# Shaping a nanobody against Rpo6

Our starting design was a 122-residue nanobody, modelled with its CDR3 loop lying along a strand of Rpo6, a subunit of the DNA-directed RNA polymerase of Thermoprotei.

The target sequence: MSISLPKSPEEIIPPKKLTRFERARIIGARALQLSMGAPPFIDVSNLPKDPIIIAEKELEMGVLPLTIVRWLRGEVKQLIPVKWLIEEEKKEYYLIKQ

The starting nanobody: QVQLQESGGGLVQAGGSLRLSCAASGRTSSTYLMGWFRQAPGKEREFVAAVEWSTGETYNADSVKGRFTISRDNAKNTVSLQMNSLKPEDTAVYYCAAADGDFFFALGGSYWGQGTQVTVSS

Computed backbone of the complex, before any changes:
């Protein structure tokens, strides 16, 4: 049993994006922190005072200092910075729109 | 939500040792991993080490293997990071973090990002 610590996005065991479940849980958890008074990681002066909207923007901007734990078959856990997954999503989107 | 408080940082000469401690309080019943991240000036935060709460199994980043040892004390809800053979490259702010009912490490640091400073002089 081990933890996989990828050194770059190429070592991420697919999917190289946040799943819908992961995204919803991250946004929900961060929104709760914001509603309880946690300081935002972004400038919110021009955003609605809605913790969910702020959390979504933080996630999109790749500034959330979160590392997700993915459970893989055979007790392997992969630790992936959320920022890497957001960046990989943007690369895929850009390629599709070309 | 779990509250995490780091302590034990300081200034040490290269080759020296430090022991960091992280106390967890609040809602800790669903915590399954606790660990340490660090952030050096001008660099992104990186994983250092973690311990699985139920089994005591530990994990280390390659950069600290053989030098750092993470341990837990379930009775006190604490984790410790014994840092030996310290190098100037280990200079960073060290943050305790926990993964609980969700599948991600959230920063604990005293009131989000205080951490504990470790400075290794050459």
């Amino acid at each position: 049993m081990s933890i996989s610590l990828p050194k770059s996005p190429e070592e991420i065991i697919p999917p190289k994006k946040l799943t819908r479940f992961e995204r919803a849980r991250i946004i929900g958890a961060r929104a709760l922190q914001l509603s309880m008074g946690a300081p935002p990681f972004i400038d919110v002066s021009n955003l609605p005072k809605d913790p969910i909207i702020i959390a979504e923007k933080e996630l999109e901007m790749g500034v959330l200092p979160l590392t997700i734990v993915r459970w893989l078959r055979g007790e392997v856990k992969q630790l992936i910075p959320v920022k890497w997954l957001i960046e990989e999503e943007k690369k895929e989107y850009y390629l599709i729109k070309q | 939500q779990v509250q995490l408080q780091e302590s034990g940082g300081g200034l040490v000469q290269a080759g020296g040792s430090l022991r960091l401690s992280c106390a967890a309080s609040g809602r800790t019943s669903s915590t399954y991993l606790m660990g340490w991240f660090r952030q050096a000036p001008g660099k992104e935060r990186e994983f250092v080490a973690a311990v699985e709460w139920s089994t005591g199994e530990t994990y280390n980043a390659d950069s600290v293997k053989g030098r750092f040892t993470i341990s837990r004390d379930n009775a006190k809800n604490t984790v410790s990071l014994q840092m030996n053979s310290l190098k100037p490259e280990d200079t960073a702010v060290y943050y305790c973090a926990a993964a609980d009912g969700d599948f991600f490490f959230a920063l604990g640091g005293s009131y989000w990002g205080q951490g504990t400073q470790v400075t290794v002089s050459s």

All structures and binding effects here were computed, not measured. Residues are numbered sequentially along each chain, without an antibody numbering scheme.

In CDR3, Phe103 and Phe105 made backbone hydrogen bonds with target Val69 and Thr67. CDR1 touched target Trp71, CDR2 reached the target's N-terminus and Lys77, and the framework added further contacts. Each mutant was made from the best design so far, which we'll call the parent sequence.

## 1. Phe103 to Asn and Phe105 to Thr

This mutant's affinity was estimated to be far lower than that of the parent sequence. Binder Phe103 had rested against target Phe21, Glu22 and Arg25, and Phe105 against target Thr67, Val69 and Leu79. With small polar side chains in their place, the nanobody could not be placed reliably. Lost nonpolar surface was a likely cause, though we can't apportion it between the changes.

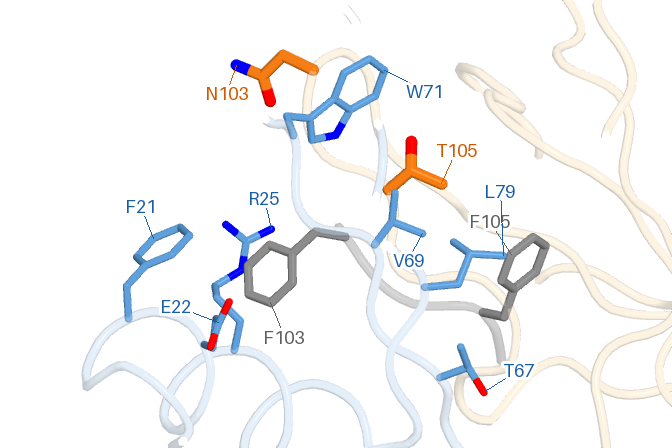
Phe103 to Asn and Phe105 to Thr, overlaid on the parent's pose near target Phe21, Arg25 and Val69, with old side chains gray, new ones orange and target residues blue. These views use one predicted model apiece and draw its polar contacts as dashes; a bond that most other predictions lack is treated as absent in the text.

## 2. Ala106 to Gly

Here Ala106 to Gly was predicted to lower binding sharply. This CDR3 alanine had only grazed target Leu66, yet without its methyl group no convincing binding mode emerged. So light a contact hardly explains the loss; perhaps glycine made the loop too flexible.

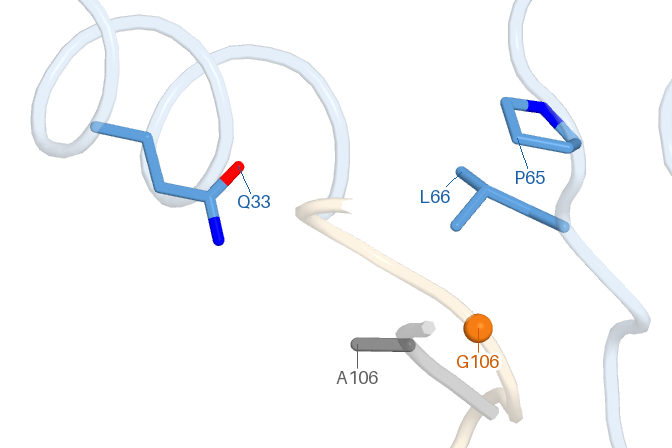
Ala106 to Gly, beside target Gln33, Pro65 and Leu66.

## 3. Tyr59 to Val

The Tyr59 to Val mutant was expected to bind more avidly than the parent sequence, and we carry it forward. In CDR2, tyrosine had lain against target Ser2 and Ile3. Valine met Ile3 and Leu5, plausibly a better match between aliphatic side chains.

The nanobody also shifted, and CDR3 slid along the target strand. Binder Asp102 now paired with the backbone of target Val69, and binder Phe104 with that of Thr67, so the benefit may not have been purely local.

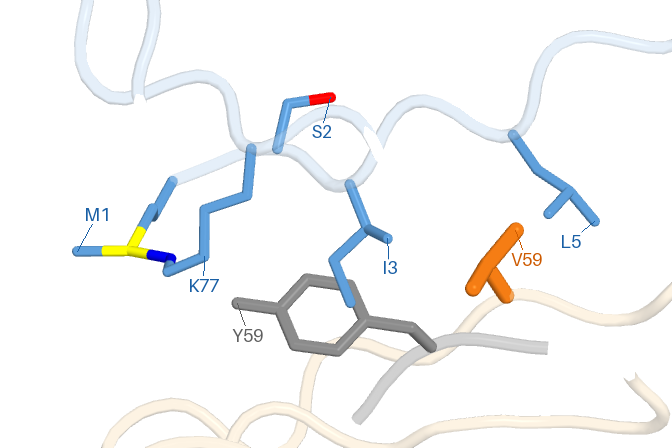
Tyr59 to Val, beside target Ser2, Ile3 and Leu5.

## 4. Ala99 to Gly and Tyr111 to Lys

Estimated affinity for this pair fell below that of the parent sequence. In CDR3, position 99 had no lasting target contact either way. Binder Tyr111 had covered target Gly37 and Ala38, which lysine left bare, and binder Asp102 lost its salt bridge to target Arg25. Lost packing, the new charge or a looser loop could each have contributed.

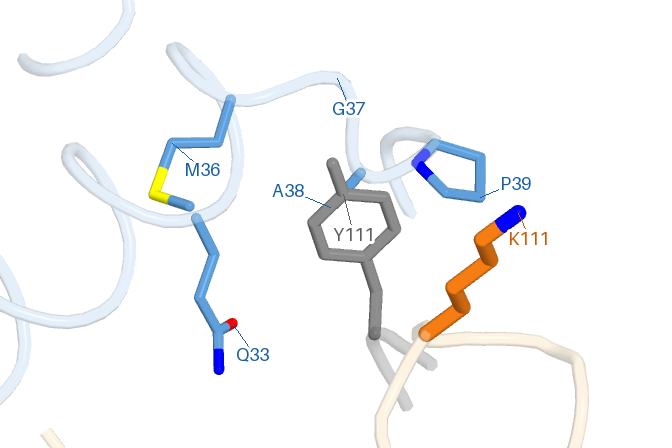
Tyr111 to Lys, near target Gly37 and Ala38.

## 5. Leu33 to Asp and Phe103 to His

Together these changes greatly lowered computed binding. Leu33, in CDR1, had brushed target Ile3 and Leu79, while binder Phe103 had leaned on the target helix at Arg25, Ile26 and Ala29. The mutant's position on the target was uncertain. Bringing a charge and a more polar ring to largely nonpolar surfaces was probably costly.

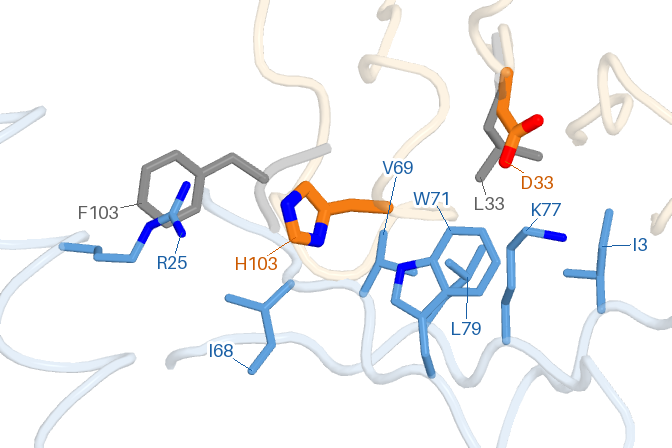
Leu33 to Asp and Phe103 to His, overlaid on the parent's pose near target Ile3, Arg25 and Leu79.

## 6. Tyr32 to Met

The Tyr32 to Met mutant was expected to bind less avidly than the parent sequence. The CDR1 tyrosine had spanned target Trp71 and Lys77, whereas methionine reached only Trp71. CDR3 also slipped back to its original backbone pairing, and its salt bridge to target Arg25 broke. The flat ring may have helped hold the whole arrangement.

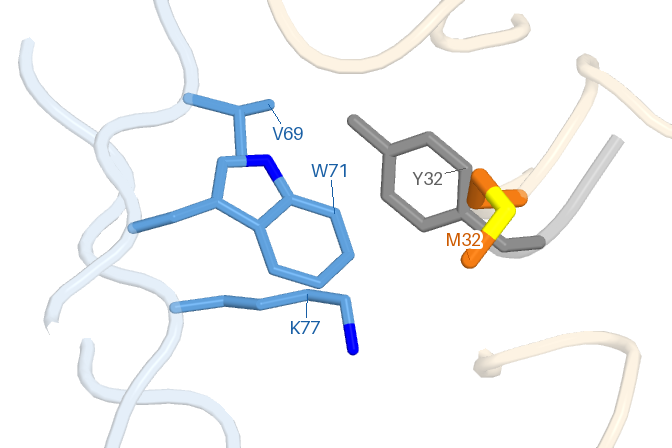
Tyr32 to Met, beside target Trp71 and Lys77.

## 7. Glu57 to Asp and Val59 to Tyr

This mutant's affinity was estimated to be lower than the parent's. In CDR2, the shorter Asp57 lost glutamate's hydrogen bond to the backbone of target Ser2. Tyr59 lay along target Met1, Ser2 and Ile3, leaving Leu5, and the nanobody moved. Since this undid the third mutant's change, the tyrosine was the likelier cause.

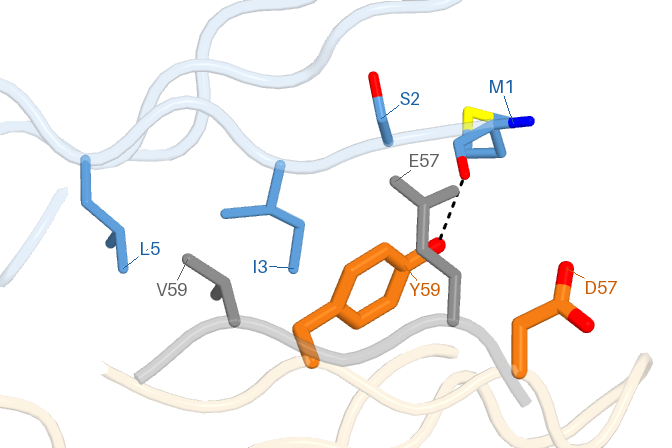
Glu57 to Asp and Val59 to Tyr, beside target Met1, Ser2, Ile3 and Leu5.

## 8. Tyr32 to Asp

Here Tyr32 to Asp lowered predicted binding. Aspartate formed a salt bridge with target Lys77 but gave up the ring's packing against Trp71 and Lys77, and binder Asp102 again lost its bridge to target Arg25. Taken with methionine, this suggested that the site favored a broad ring over either a flexible chain or a complementary charge.

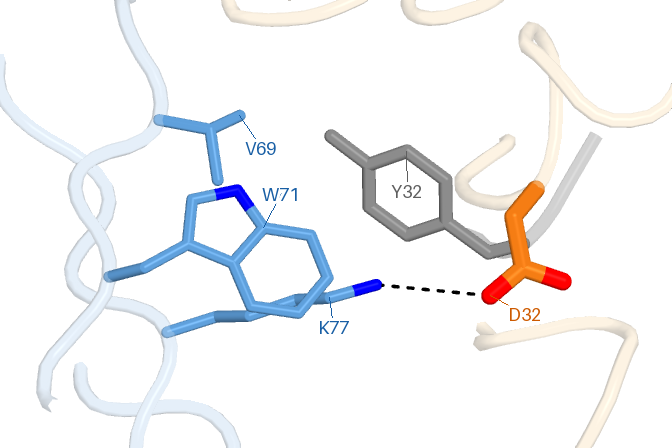
Tyr32 to Asp, beside target Trp71 and Lys77.

## 9. Phe105 to Trp and Tyr111 to Glu

This mutant was predicted to bind more avidly, and it became the parent sequence. Binder Phe105 had contacted target Leu66; the larger tryptophan also reached Arg30, Gln33 and Leu64, bridging strand and helix. Next door, binder Ala106 gained a backbone hydrogen bond to target Pro65. Glu111 gave up tyrosine's contacts with target Gly37 and Ala38. That pointed toward tryptophan as the source of the gain, although neither change was made alone.

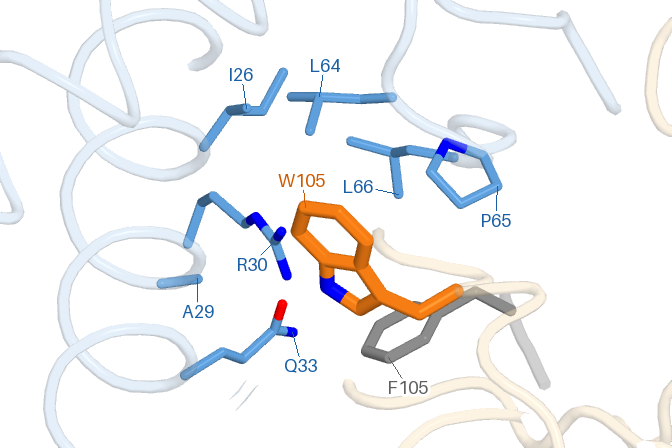
Phe105 to Trp, among target Arg30, Gln33, Leu64 and Leu66.

## 10. Phe103 to Leu

The Phe103 to Leu mutant's affinity was estimated to exceed that of the parent sequence, so leucine was kept. Phenylalanine had touched target Arg25, Ile26, Ala29, Leu66 and Ile68, while leucine retained only Ile26 and Leu66. Binder Asp102 also came close to the like-charged target Glu22. These contacts don't explain the gain, though a smaller nonpolar residue may have fitted more easily alongside binder Trp105.

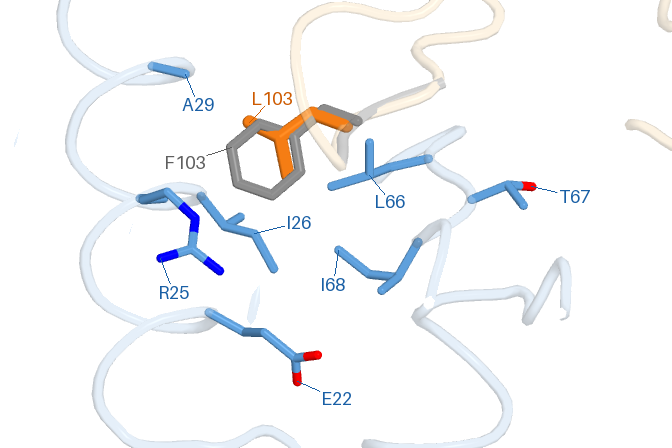
Phe103 to Leu, among target Arg25, Ile26, Ala29 and Leu66.

## 11. Leu107 to Tyr

Here Leu107 to Tyr kept modelled binding steady, and the parent sequence stayed. This CDR3 leucine had rested on target Phe41. Tyrosine kept that contact, reached Pro65 and hydrogen-bonded to Gln33. The new bond may merely have replaced bonds to water.

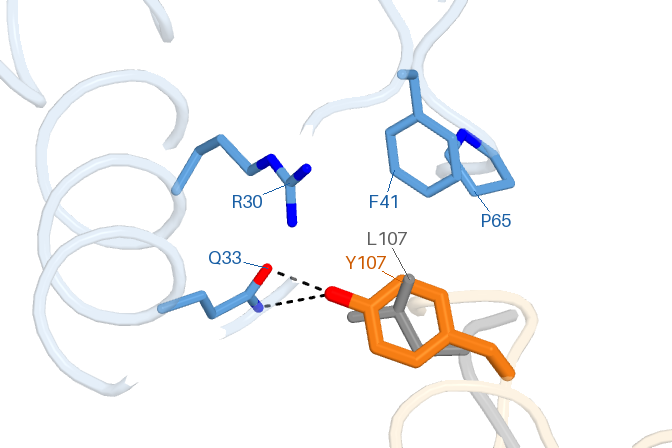
Leu107 to Tyr, beside target Gln33, Phe41 and Pro65.

## 12. Glu52 to Leu and Leu103 to Tyr

This mutant was expected to bind far less avidly than the parent sequence. In CDR2, Leu52 touched target Ile3 and Lys77 but could not keep glutamate's salt bridge to that lysine. Binder Tyr103 left target Ile26 and Leu66 and only skimmed Val69. The nanobody shifted, losing its backbone bond to target Val69. The missing charge, the bulkier polar ring or both could have been responsible.

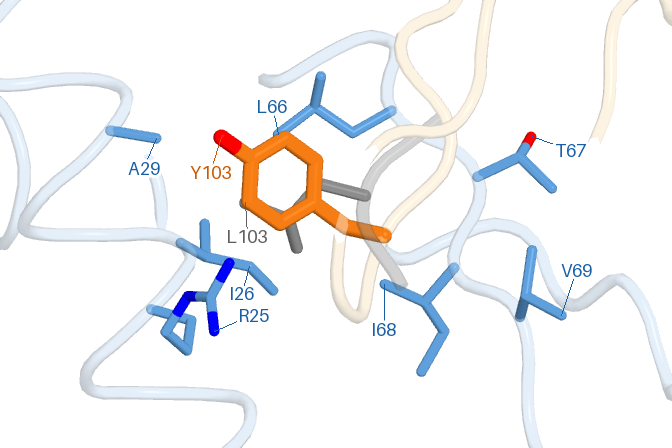
Leu103 to Tyr, near target Ile26, Leu66 and Val69.

## 13. Leu107 to Phe

Estimated affinity with Leu107 to Phe was close to that of the parent sequence, which was retained. The ring added target Gln33 and Pro65 to leucine's contact with Phe41. As with tyrosine, extra contact brought no clear benefit, so leucine apparently already did what this spot needed.

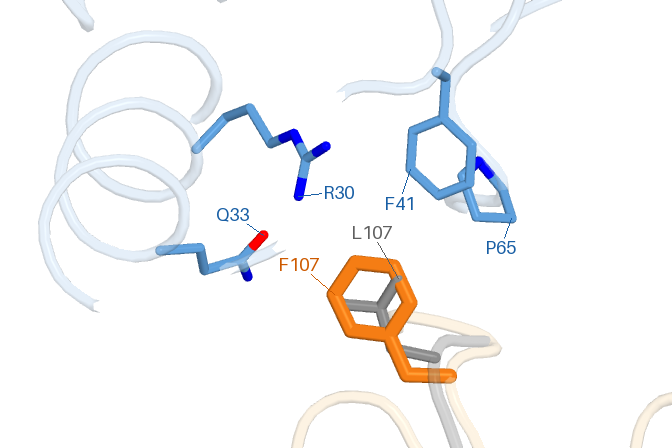
Leu107 to Phe, beside target Gln33, Phe41 and Pro65.

## 14. Trp105 to Ile

Here Trp105 to Ile cut predicted binding severely. Isoleucine held on to target Leu66 but lost Arg30, Gln33 and Leu64, and binder Ala106 lost its backbone bond to target Pro65. This time position 105 changed alone. Being hydrophobic was evidently not enough; the reach of the indole ring seemed to matter.

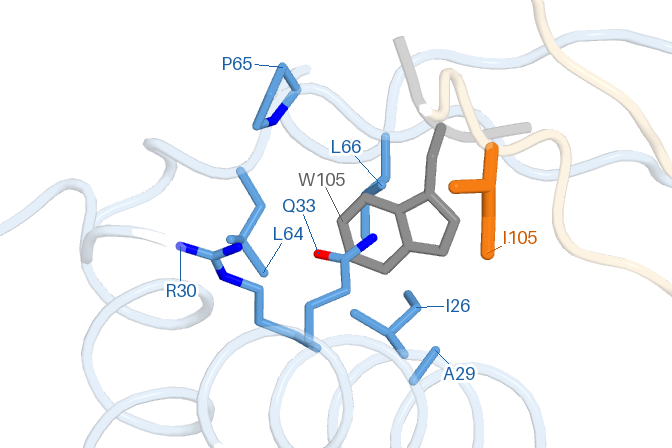
Trp105 to Ile, among target Arg30, Gln33, Leu64 and Leu66.

## 15. Thr31 to Ile and Glu57 to Asp

This mutant was expected to bind much as the parent sequence did, and neither change was kept. Position 31, in CDR1, made no persistent target contact with either side chain. By now binder Glu57 only brushed the target's N-terminus, as did aspartate, so there was probably little to gain or lose.

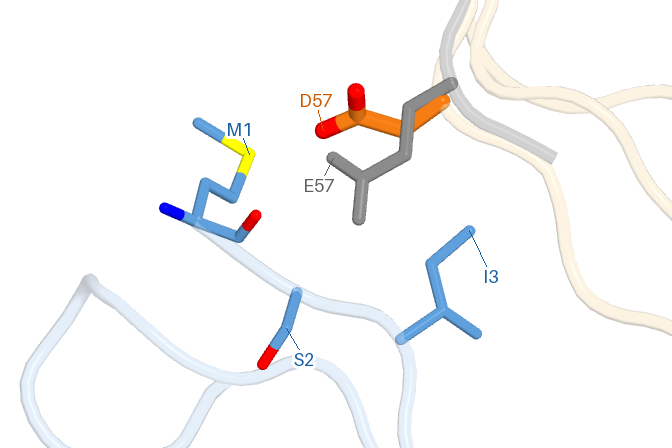
Glu57 to Asp, near target Met1, Ser2 and Ile3.

## 16. Asp102 to Tyr

The Asp102 to Tyr mutant's affinity was estimated to be near the parent's, so aspartate stayed. It had formed a salt bridge with target Arg25 while sitting close to the negative Glu22. Tyrosine lay against both and against Val69, preserving the backbone bond there. Added packing and relief from repulsion may have offset the lost bridge.

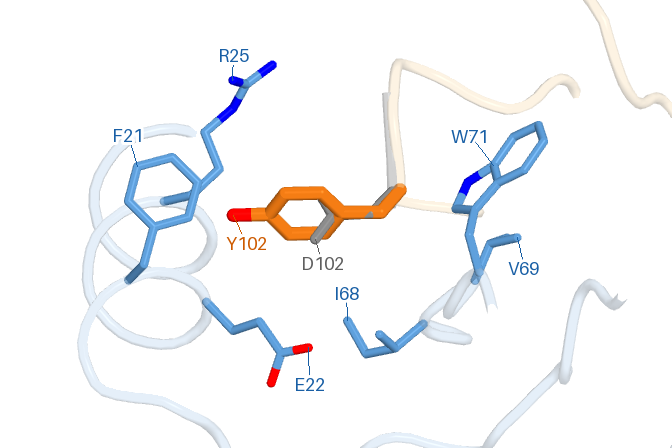
Asp102 to Tyr, beside target Glu22, Arg25 and Val69.

## 17. Val59 to Ile and Phe104 to Trp

Here the paired changes lowered computed binding. Binder Ile59 kept target Ile3 but traded Leu5 for Leu79. Binder Phe104 had packed and paired backbones with target Thr67, whereas tryptophan lay against Trp71. The nanobody moved, and its Asp102 lost the bond to target Val69 and the salt bridge to Arg25. Extra bulk at either site may have upset the strand pairing.

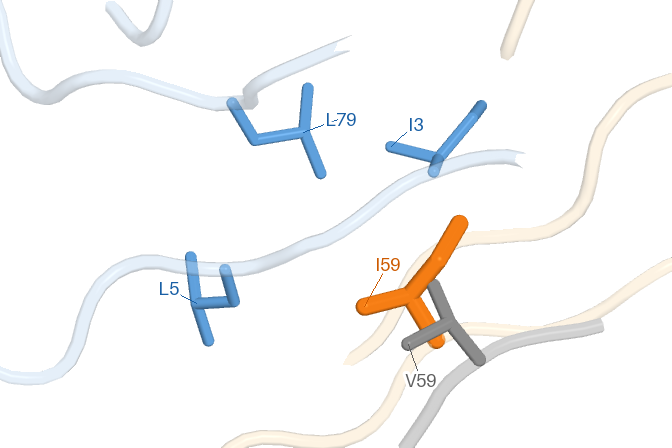
Val59 to Ile, beside target Ile3, Leu5 and Leu79.

## What Rpo6 wants from a binder

The best design was the tenth mutant, carrying Tyr59 to Val, Phe103 to Leu, Phe105 to Trp and Tyr111 to Glu. It was predicted to bind far better than the starting nanobody, with a confidently modelled interface.

Its sequence: QVQLQESGGGLVQAGGSLRLSCAASGRTSSTYLMGWFRQAPGKEREFVAAVEWSTGETVNADSVKGRFTISRDNAKNTVSLQMNSLKPEDTAVYYCAAADGDLFWALGGSEWGQGTQVTVSS

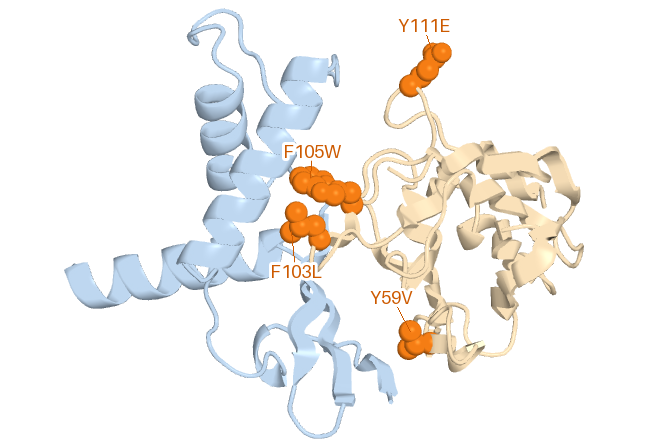
The whole final complex, with the target pale blue, the binder pale orange and the side chains that differ from the start as orange spheres.

So what should we take away? The predictions favored a CDR3 whose backbone at 102, 104 and 106 paired with target Val69, Thr67 and Pro65. From that footing, they favored tryptophan at binder position 105 and a compact nonpolar leucine at 103, both reaching between the target's strand and helix.

Around that core, the preferred binder had tyrosine at 32 against target Trp71 and Lys77, and valine at 59 against target Ile3 and Leu5. It retained the salt bridge from its Glu52 to target Lys77, and its Phe104 on target Thr67, though neither was changed alone. Its framework contacts, including salt bridges to target Lys7 and Lys83, went untested.

Binder positions 31, 57, 102 and 107 tolerated the changes tried on the best design. The predictions argued against glycine at 106, shrinking Trp105 and removing the ring at 32. Polar residues at 103 also looked unpromising, though they only ever came with a second change.